# A nanobody against a bacterial HEPN domain

How do you grip a protein surface where leucines and prolines lie among acids, amides and a lysine? Covering the nonpolar groups pays, but any polar group buried with them loses its water and needs a new partner. That was the problem posed by a largely helical site on a bacterial HEPN domain-containing protein. All the structures and binding outcomes that follow came from computation, not from measurement.

The target sequence: MPRNAEGYYLEWLKKAEEDALSIEAILKEKGAPSTGCFLSQQMAEKYLKGLLVFHEQSFPKVHDLLQLESLLLDPEPGVGKLHQDLNFLNRYYIETRYPGDYAEFSWNECHEAYQSACRVKEFVLSKIPPH

The starting nanobody: QVQLVESGGGLVQAGGSLRLSCAASGFTISKTASGWYRQAPGKEREFVAAISSSGSSTYYADSVKGRFTISRDNAKNTVYLQMNSLKPEDTAVYYCAVVGASDADNGYFERYWGQGTQVTVSS

Computed backbone of the complex, before any changes:
């Protein structure tokens, strides 16, 4: 297969890790917990899309993590184990993205969101061989 | 239109067994993965089990592994959940789910849910 096609999923994983680094900086330096929650949803989204690309499966432009879970259920039925994490994270993506569209989030909630995103990362990486 | 009808729920003593059925219409169950989920009062819906489109792979939540078995009968367009050694913590509404195209022209897929069937396990 062409090198570009084989490596495309790695670009999604790289972008997801950039979100993880930003979340860790927010947690360490006491940034904004709402931003940490949003980036945790983005991190999970990018990891799931990377896994879809790894399976050579197309997907529409969506931010709904439960849609991505549904698309992955056939190639990776074990993704169902993430359902609660994905449902929890899904609330942090808001279509309008206006300041008044969501409530202020606690640091505890931000930590939990990141833990959920890390579980998504661990699942995805368990299905993709080391590169 | 996709319709899923669950049946087989009820009241059972701890240690007992139930078999849930999910009959699908408007969709061929063998075309995608099928799953069972459950929701206890005041809790979020959680994964229970899934079976791949080929039927060759099954997956279970840790809390039910070894006690529950997902299976499928393609001729009846039906997915099953055999629940053995039931515990009070298994009490929930059980939903089956399948995935189908909701907008094939744009590549959108949705998980379709049944109405649910109540399982109550008494001590």
């Amino acid at each position: 297969m062409p090198r570009n096609a084989e490596g495309y999923y790695l670009e999604w994983l790289k972008k997801a890790e950039e979100d993880a680094l930003s979340i860790e900086a927010i947690l360490k330096e006491k940034g904004a917990p709402s931003t940490g929650c949003f980036l945790s949803q983005q991190m999970a989204e990018k990891y799931l899309k990377g896994l879809l690309v790894f399976h050579e499966q197309s997907f529409p432009k969506v931010h709904d993590l439960l849609q991505l879970e549904s698309l992955l259920l056939d190639p990776e039925p074990g993704v169902g184990k993430l359902h609660q994490d994905l449902n929890f994270l899904n609330r942090y993506y808001i279509e309008t993205r206006y300041p008044g569209d969501y409530a202020e989030f606690s640091w505890n909630e931000c930590h939990e969101a990141y833990q959920s995103a890390c579980r998504v990362k661990e699942f995805v990486l368990s299905k993709i061989p080391p590169h | 239109q996709v319709q899923l009808v669950e049946s087989g729920g009820g009241l059972v003593q701890a240690g007992g067994s139930l078999r849930l059925s999910c009959a699908a219409s408007g969709f061929t169950i063998s075309k995608t993965a099928s799953g069972w989920y459950r929701q206890a009062p005041g809790k979020e819906r959680e994964f229970v089990a899934a079976i791949s489109s080929s039927g060759s792979s099954t997956y279970y939540a840790d809390s039910v592994k070894g006690r529950f078995t997902i299976s499928r009968d393609n001729a009846k367009n039906t997915v099953y959940l055999q629940m053995n050694s039931l515990k009070p913590e298994d009490t929930a509404v059980y939903y089956c789910a399948v995935v189908g195209a909701s907008d094939a022209d744009n590549g959108y897929f949705e998980r379709y849910w049944g109405q649910g069937t109540q399982v109550t396990v008494s001590s």

Residues are numbered sequentially along each chain, not by an antibody scheme. Every mutation was in the nanobody, and each variant was compared with its parent, the best design up to that point.

## N106->G

N106, in CDR3, only grazed the target's P60. Glycine was expected to leave affinity about the same, and the parent stayed. The faint contact persisted, although the binder's F109 lost its backbone hydrogen bond to the target's Q67. The asparagine side chain apparently contributed little.

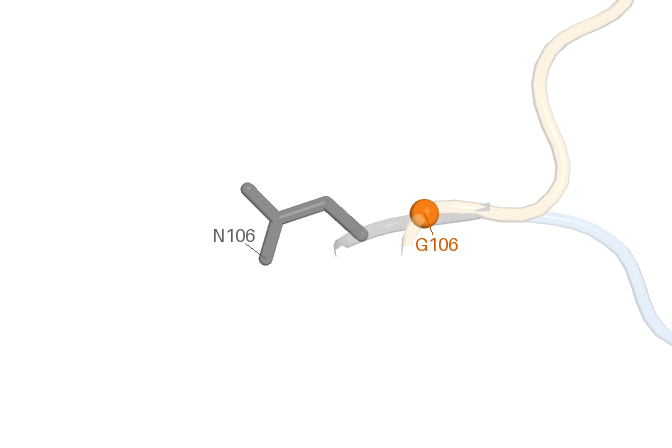
N106->G, with no target residue near enough to draw; in the close-ups, old side chains are gray, new ones orange and target residues blue. Dashes in these pictures mark polar contacts in a single prediction; a bond that most other predictions lack is treated as absent in the text.

## V99->M

V99, also in CDR3, rested against the target's S70. Methionine was expected to reduce affinity and was dropped. The variant could not be placed on the target with confidence, so we can only suspect that a long, flexible chain fitted less well than compact valine.

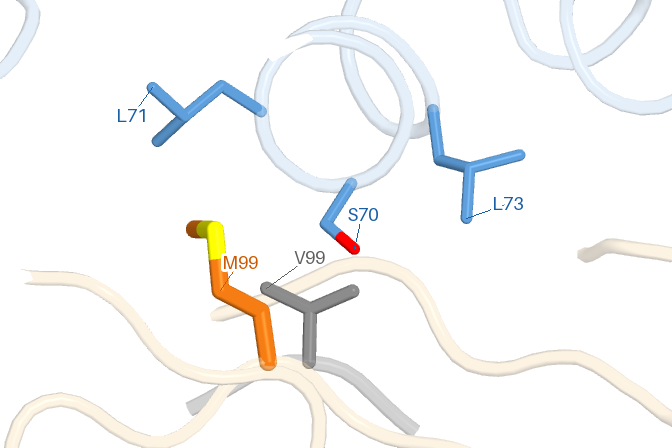
V99->M beside the target's S70, L71 and L73.

## D105->S

D105 in CDR3 had no lasting contact with the target. With serine, the expectation was enhanced affinity, and this variant became the parent. Serine found no steady partner either, so contacts did not explain the gain. Removing a negative charge near a partly acidic site may have helped.

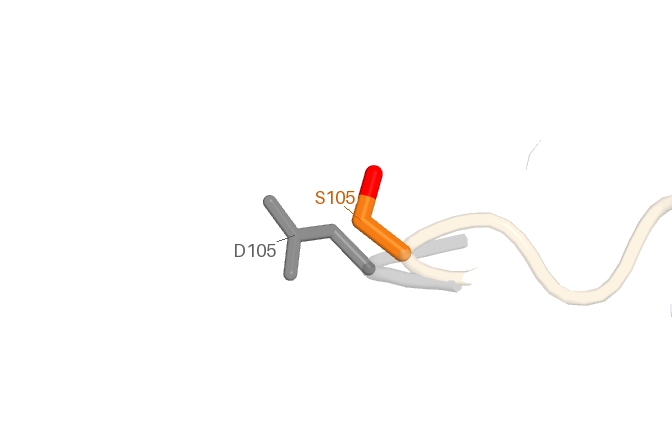
D105->S, with no target residue close enough to show.

## S52->N + F109->Y

S52 in CDR2 brushed the target's D74 and P77. F109 in CDR3 lay against the target's L71 and hydrogen-bonded through its backbone to Q67. Together, the mutations were expected to enhance affinity, and both were kept. N52 now packed against the target's D74, while Y109 preserved phenylalanine's contacts. A slightly longer polar side chain plausibly suited the aspartate, but neither mutation was tested alone.

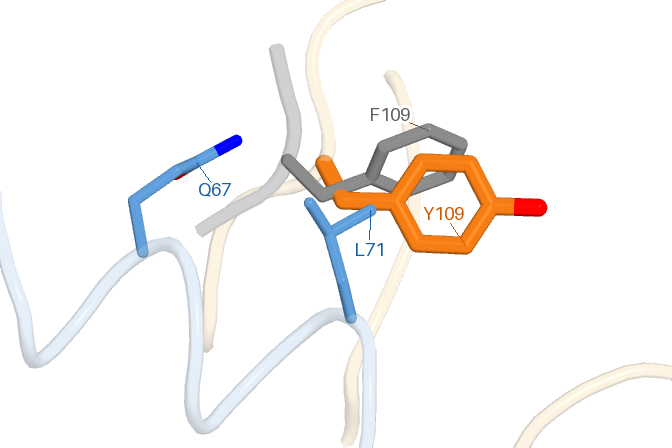
F109->Y with the target's Q67 and L71.

## N52->F

Next came phenylalanine in place of the asparagine that lay against the target's D74. A large reduction in affinity was expected, so asparagine remained. No reliable binding arrangement emerged. A bulky ring may have crowded this spot while offering the carboxylate no hydrogen bond donor.

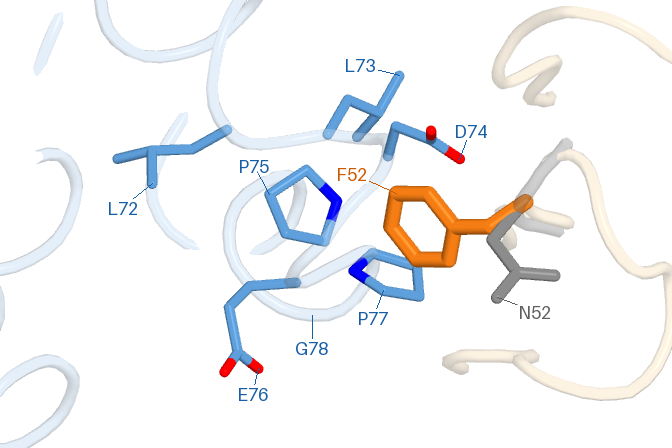
N52->F laid onto the earlier design's pose, near target residues L72 through G78.

## A33->G + Y108->I + R111->L

A33 in CDR1 packed against the target's L73 and D74, and Y108 in CDR3 against its P60. R111, in the same loop, formed a salt bridge with the target's E69 and a hydrogen bond with its H83. The combination was expected to enhance affinity and became the parent.

G33 retained only a light touch, I108 had no steady contact, and L111 settled against the target's L66. The framework's R45 gained a hydrogen bond to the target's H83, while the binder's F47 lost its packing, and Y59 its hydrogen bond, with the target's K81. Leucine meeting leucine may have outweighed a salt bridge, which must compete with water, but the credit belongs to the set.

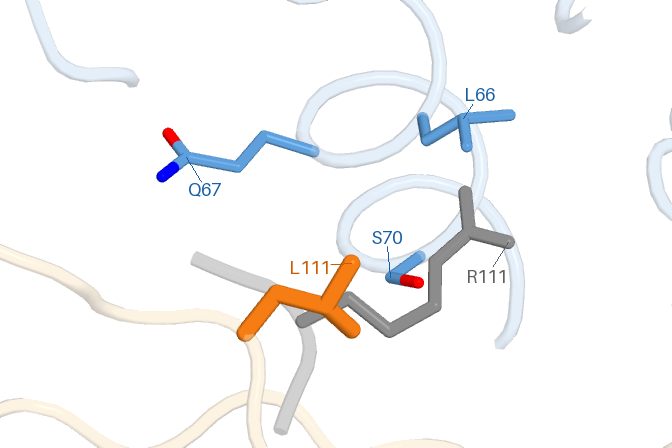
R111->L near the target's L66, Q67 and S70, with the old binder laid onto the new pose.

## I51->M

I51 in CDR2 made only glancing contact with the target's L73 and P77. Methionine was expected to reduce affinity sharply and was discarded. It still grazed the target's P77, but the binder's R45–target H83 hydrogen bond and L111–target L66 packing disappeared, despite new packing by the binder's F47, V99 and I108. Position 51 usually faces a nanobody's core, so isoleucine may have been supporting the binding surface from behind.

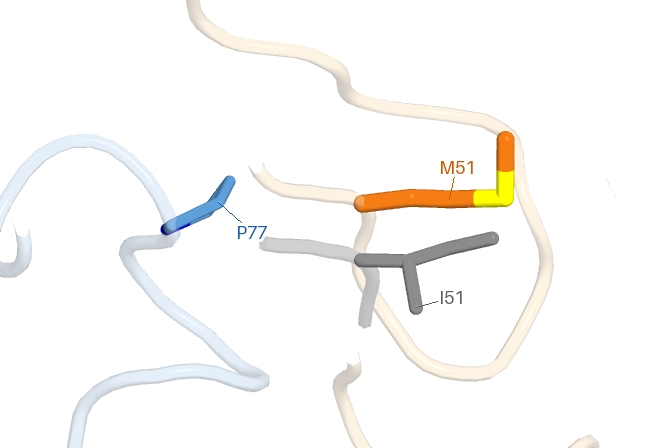
I51->M near the target's P77.

## L111->F

L111 sat against the target's L66. Expected affinity hardly moved with phenylalanine, and leucine stayed. The ring packed instead on the target's E69, S70 and L73, and the binder's F47 regained the target's K81. This region seemingly accommodated either hydrophobic shape.

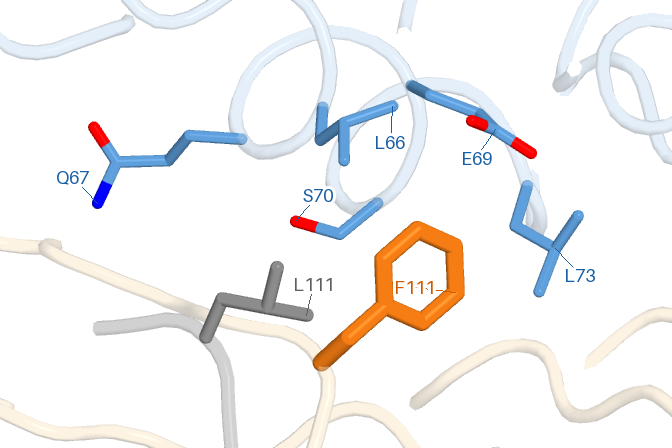
L111->F among the target's L66, Q67, E69, S70 and L73.

## G33->D + G107->Y

G33 lightly touched the target's L73 and D74, and G107 in CDR3 its P60. This pair was expected to reduce affinity greatly and was not kept. The nanobody bound in a different orientation, with D33 hydrogen-bonded to the target's S34 and T35, and Y107 against its W12, K49 and K61. An aspartate facing the target's D74 could have disfavored the old arrangement, as could the bulky tyrosine.

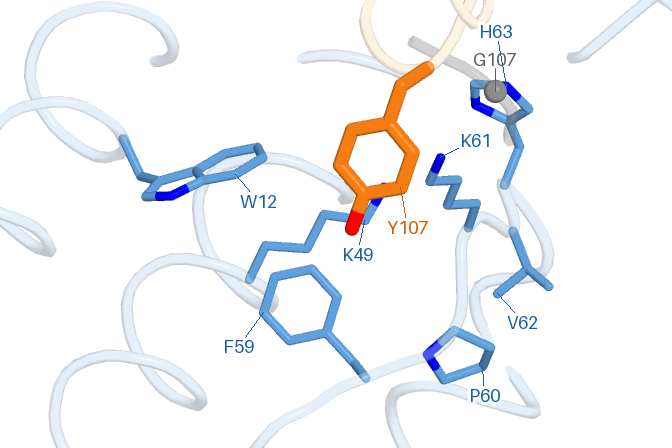
G107->Y near the target's W12, K49 and K61, with the old binder laid onto the new pose.

## Y59->F

The binder's Y59, in CDR2, covered the target's P77, G78 and K81. Removing its hydroxyl was expected to make no real difference to affinity, so the parent stood. Phenylalanine covered the same residues, and the binder's Y37 picked up packing on the target's E69. The hydroxyl appeared dispensable.

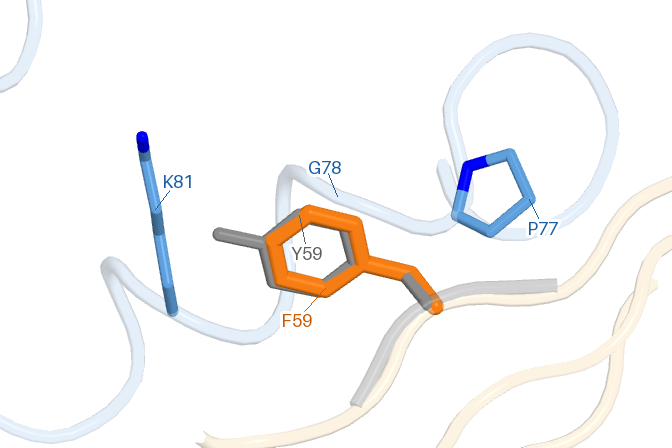
Y59->F against the target's P77, G78 and K81.

## Y59->E

The same tyrosine, over the target's P77, G78 and K81, was then replaced by glutamate. Again affinity was expected to hold steady, and tyrosine was retained. E59 kept the packing and formed a salt bridge to the target's K81, which also gained a salt bridge from the binder's D62 and packing from F47. The new ion pairs perhaps only repaid the cost of losing the ring and displacing water.

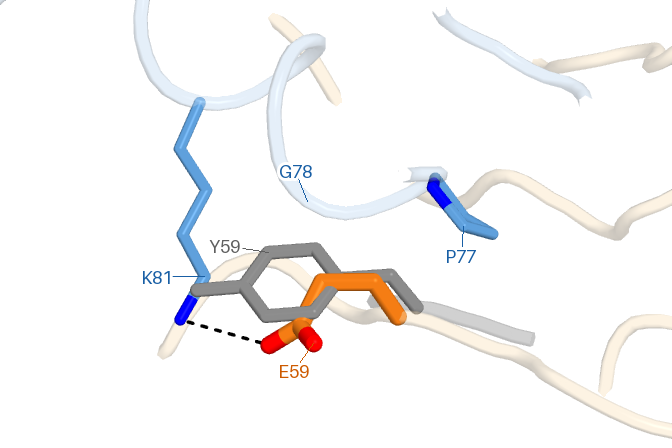
Y59->E with the target's P77, G78 and K81.

## E110->N

E110 in CDR3 just reached the target's Q67. No appreciable change in affinity was expected from asparagine, which was not adopted. It made no steady contact, suggesting a peripheral position. Removing a negative charge from this loop was evidently no general recipe.

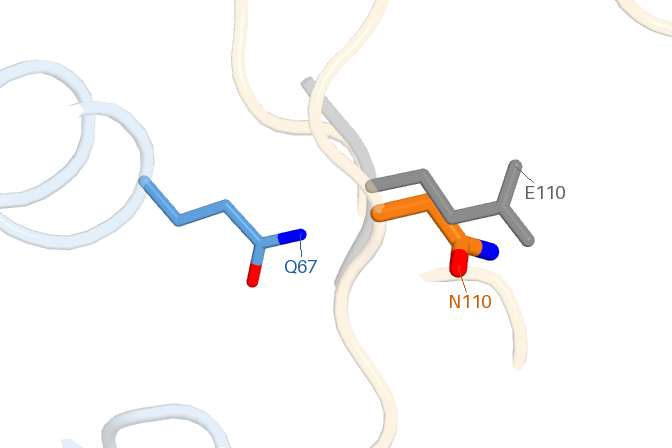
E110->N near the target's Q67.

## G107->S

G107, skimming the target's P60, became serine. Expected affinity was much as before, and glycine remained. Serine had no regular partner on the target, so the loop seemed to tolerate a small side chain here without profiting from it.

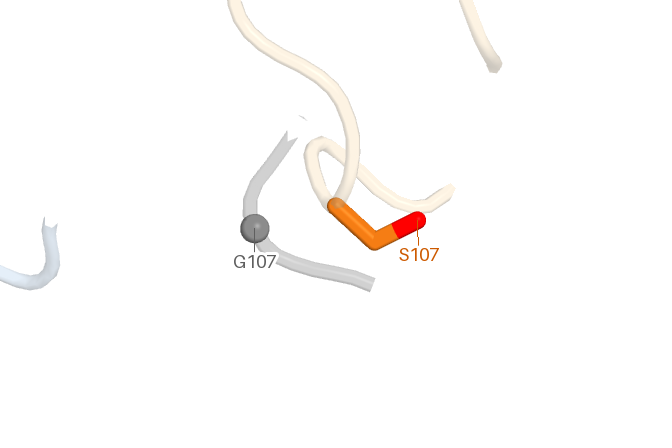
G107->S, with no target residue within drawing range.

## S34->G + S57->G

The binder's S34 in CDR1 grazed the target's L73, and S57 in CDR2 grazed its P77. The glycines were expected to reduce affinity severely, and neither was kept. Both faint contacts survived, but the binder's R45 lost its hydrogen bond to the target's H83, while F47 gained packing on the target's K81. Added backbone flexibility is a possible explanation, at either position.

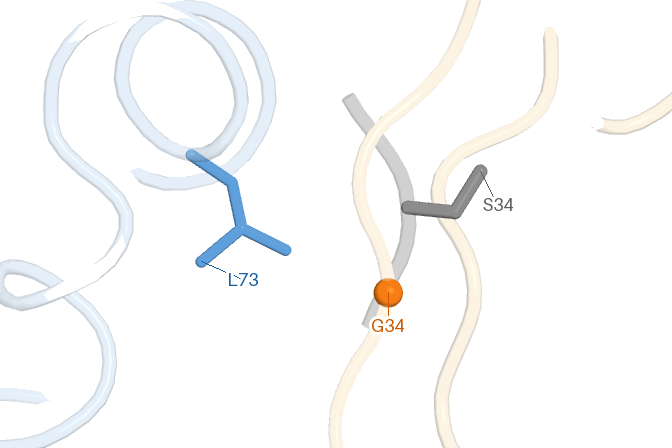
S34->G near the target's L73.

## S34->M + A50->P

The binder's S34 was at the fringe of the target's L73, while A50 in CDR2 packed on its P77. Reduced affinity was expected for this variant, leaving the parent in place.

The nanobody shifted: M34 had no steady contact, and P50 lay on the target's G80. The binder's Y37 traded the target's E69 and H83 for a hydrogen bond to the G80 backbone, and its R45 let go of H83. The binder's F47 and N52 gained packing on the target's K81 and L73, respectively. Proline may have distorted its strand, or methionine may have been too long.

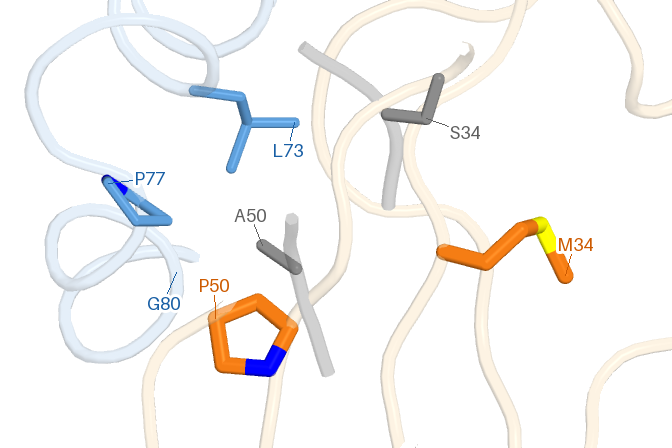
S34->M + A50->P near the target's L73, P77 and G80.

## S34->V

The binder's S34, with its slight touch on the target's L73, was then changed alone. Valine was expected to enhance affinity, and it entered the parent. Its contact was just as slight, so the interface offered no explanation. This position normally points into the nanobody's core, where a compact, branched hydrophobe might brace CDR1 better than serine, glycine or flexible methionine.

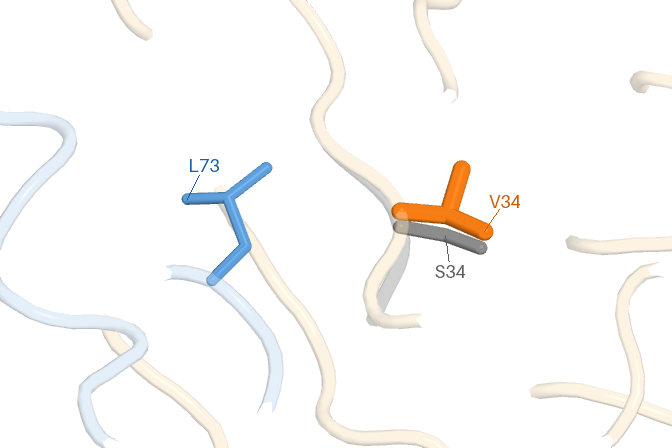
S34->V near the target's L73.

## V99->E + G107->R + L111->S

V99 now packed on the target's Q67, S70 and L71, with a backbone hydrogen bond to S70. G107 skimmed the target's P60, and L111 met its L66. These mutations were expected to reduce affinity and were set aside. E99 kept the packing but lost the hydrogen bond, R107 found no steady partner, and S111 only brushed the target's Q67 and S70. Burying a charge and giving up leucine packing were both plausible costs, though they could not be separated.

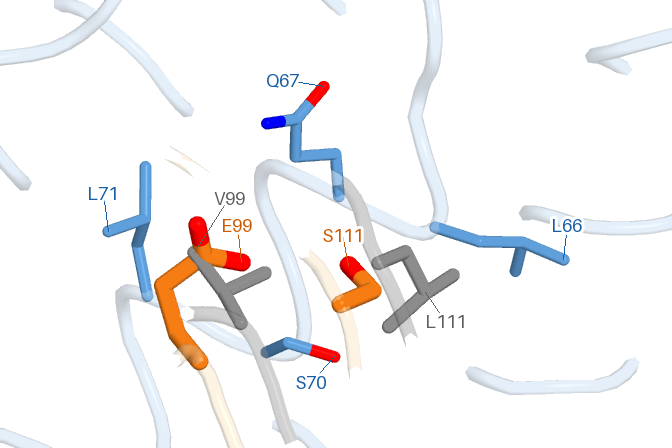
V99->E + L111->S with the target's L66, Q67, S70 and L71.

## The resulting nanobody

The best design overall carried A33->G + S34->V + S52->N + D105->S + Y108->I + F109->Y + R111->L. Its interface was modelled with confidence, and its expected affinity was far above that of the start.

Its sequence: QVQLVESGGGLVQAGGSLRLSCAASGFTISKTGVGWYRQAPGKEREFVAAINSSGSSTYYADSVKGRFTISRDNAKNTVYLQMNSLKPEDTAVYYCAVVGASDASNGIYELYWGQGTQVTVSS

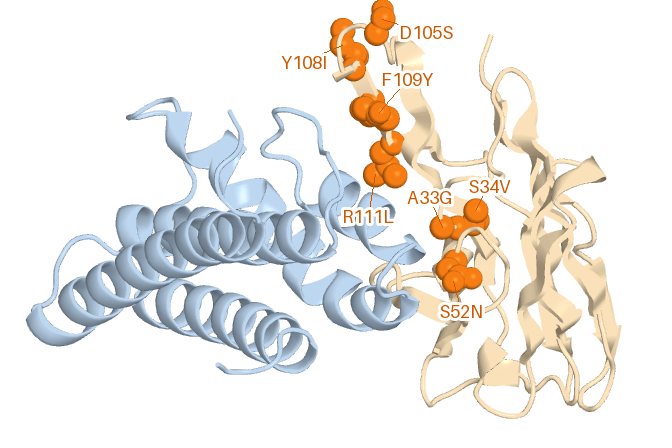
The final complex, with the target pale blue, the binder pale orange and side chains that differ from the start as orange spheres.

## What this target wants

The predictions favored an interface shared between loops and framework. In CDR3, they favored compact V99 against the target's Q67, S70 and L71, and leucine or phenylalanine at 111, with leucine reaching the target's L66. The binder's Y109 ended up against the target's P60.

In CDR2, small polar N52 and S53 met the target's D74, and A50 met its P77. Position 59 covered the target's P77, G78 and K81 about equally well as tyrosine, phenylalanine or glutamate. The framework's Y37, R45 and W113 gathered around the target's H83, with Y37 also bonding to its E69 and F47 lying on its G80, though these framework residues were never varied.

Away from the main contacts, the predictions favored branched hydrophobes at binder positions 34 and 51, and serine over aspartate at 105. They argued against methionine at 51 or 99 and a bulky ring at 52. Less certainly, because the mutations came in groups, they discouraged acids at 33 or 99, proline at 50, large residues at 107, serine at 111, and glycines at 34 and 57. Extra salt bridges alone brought no predicted gain.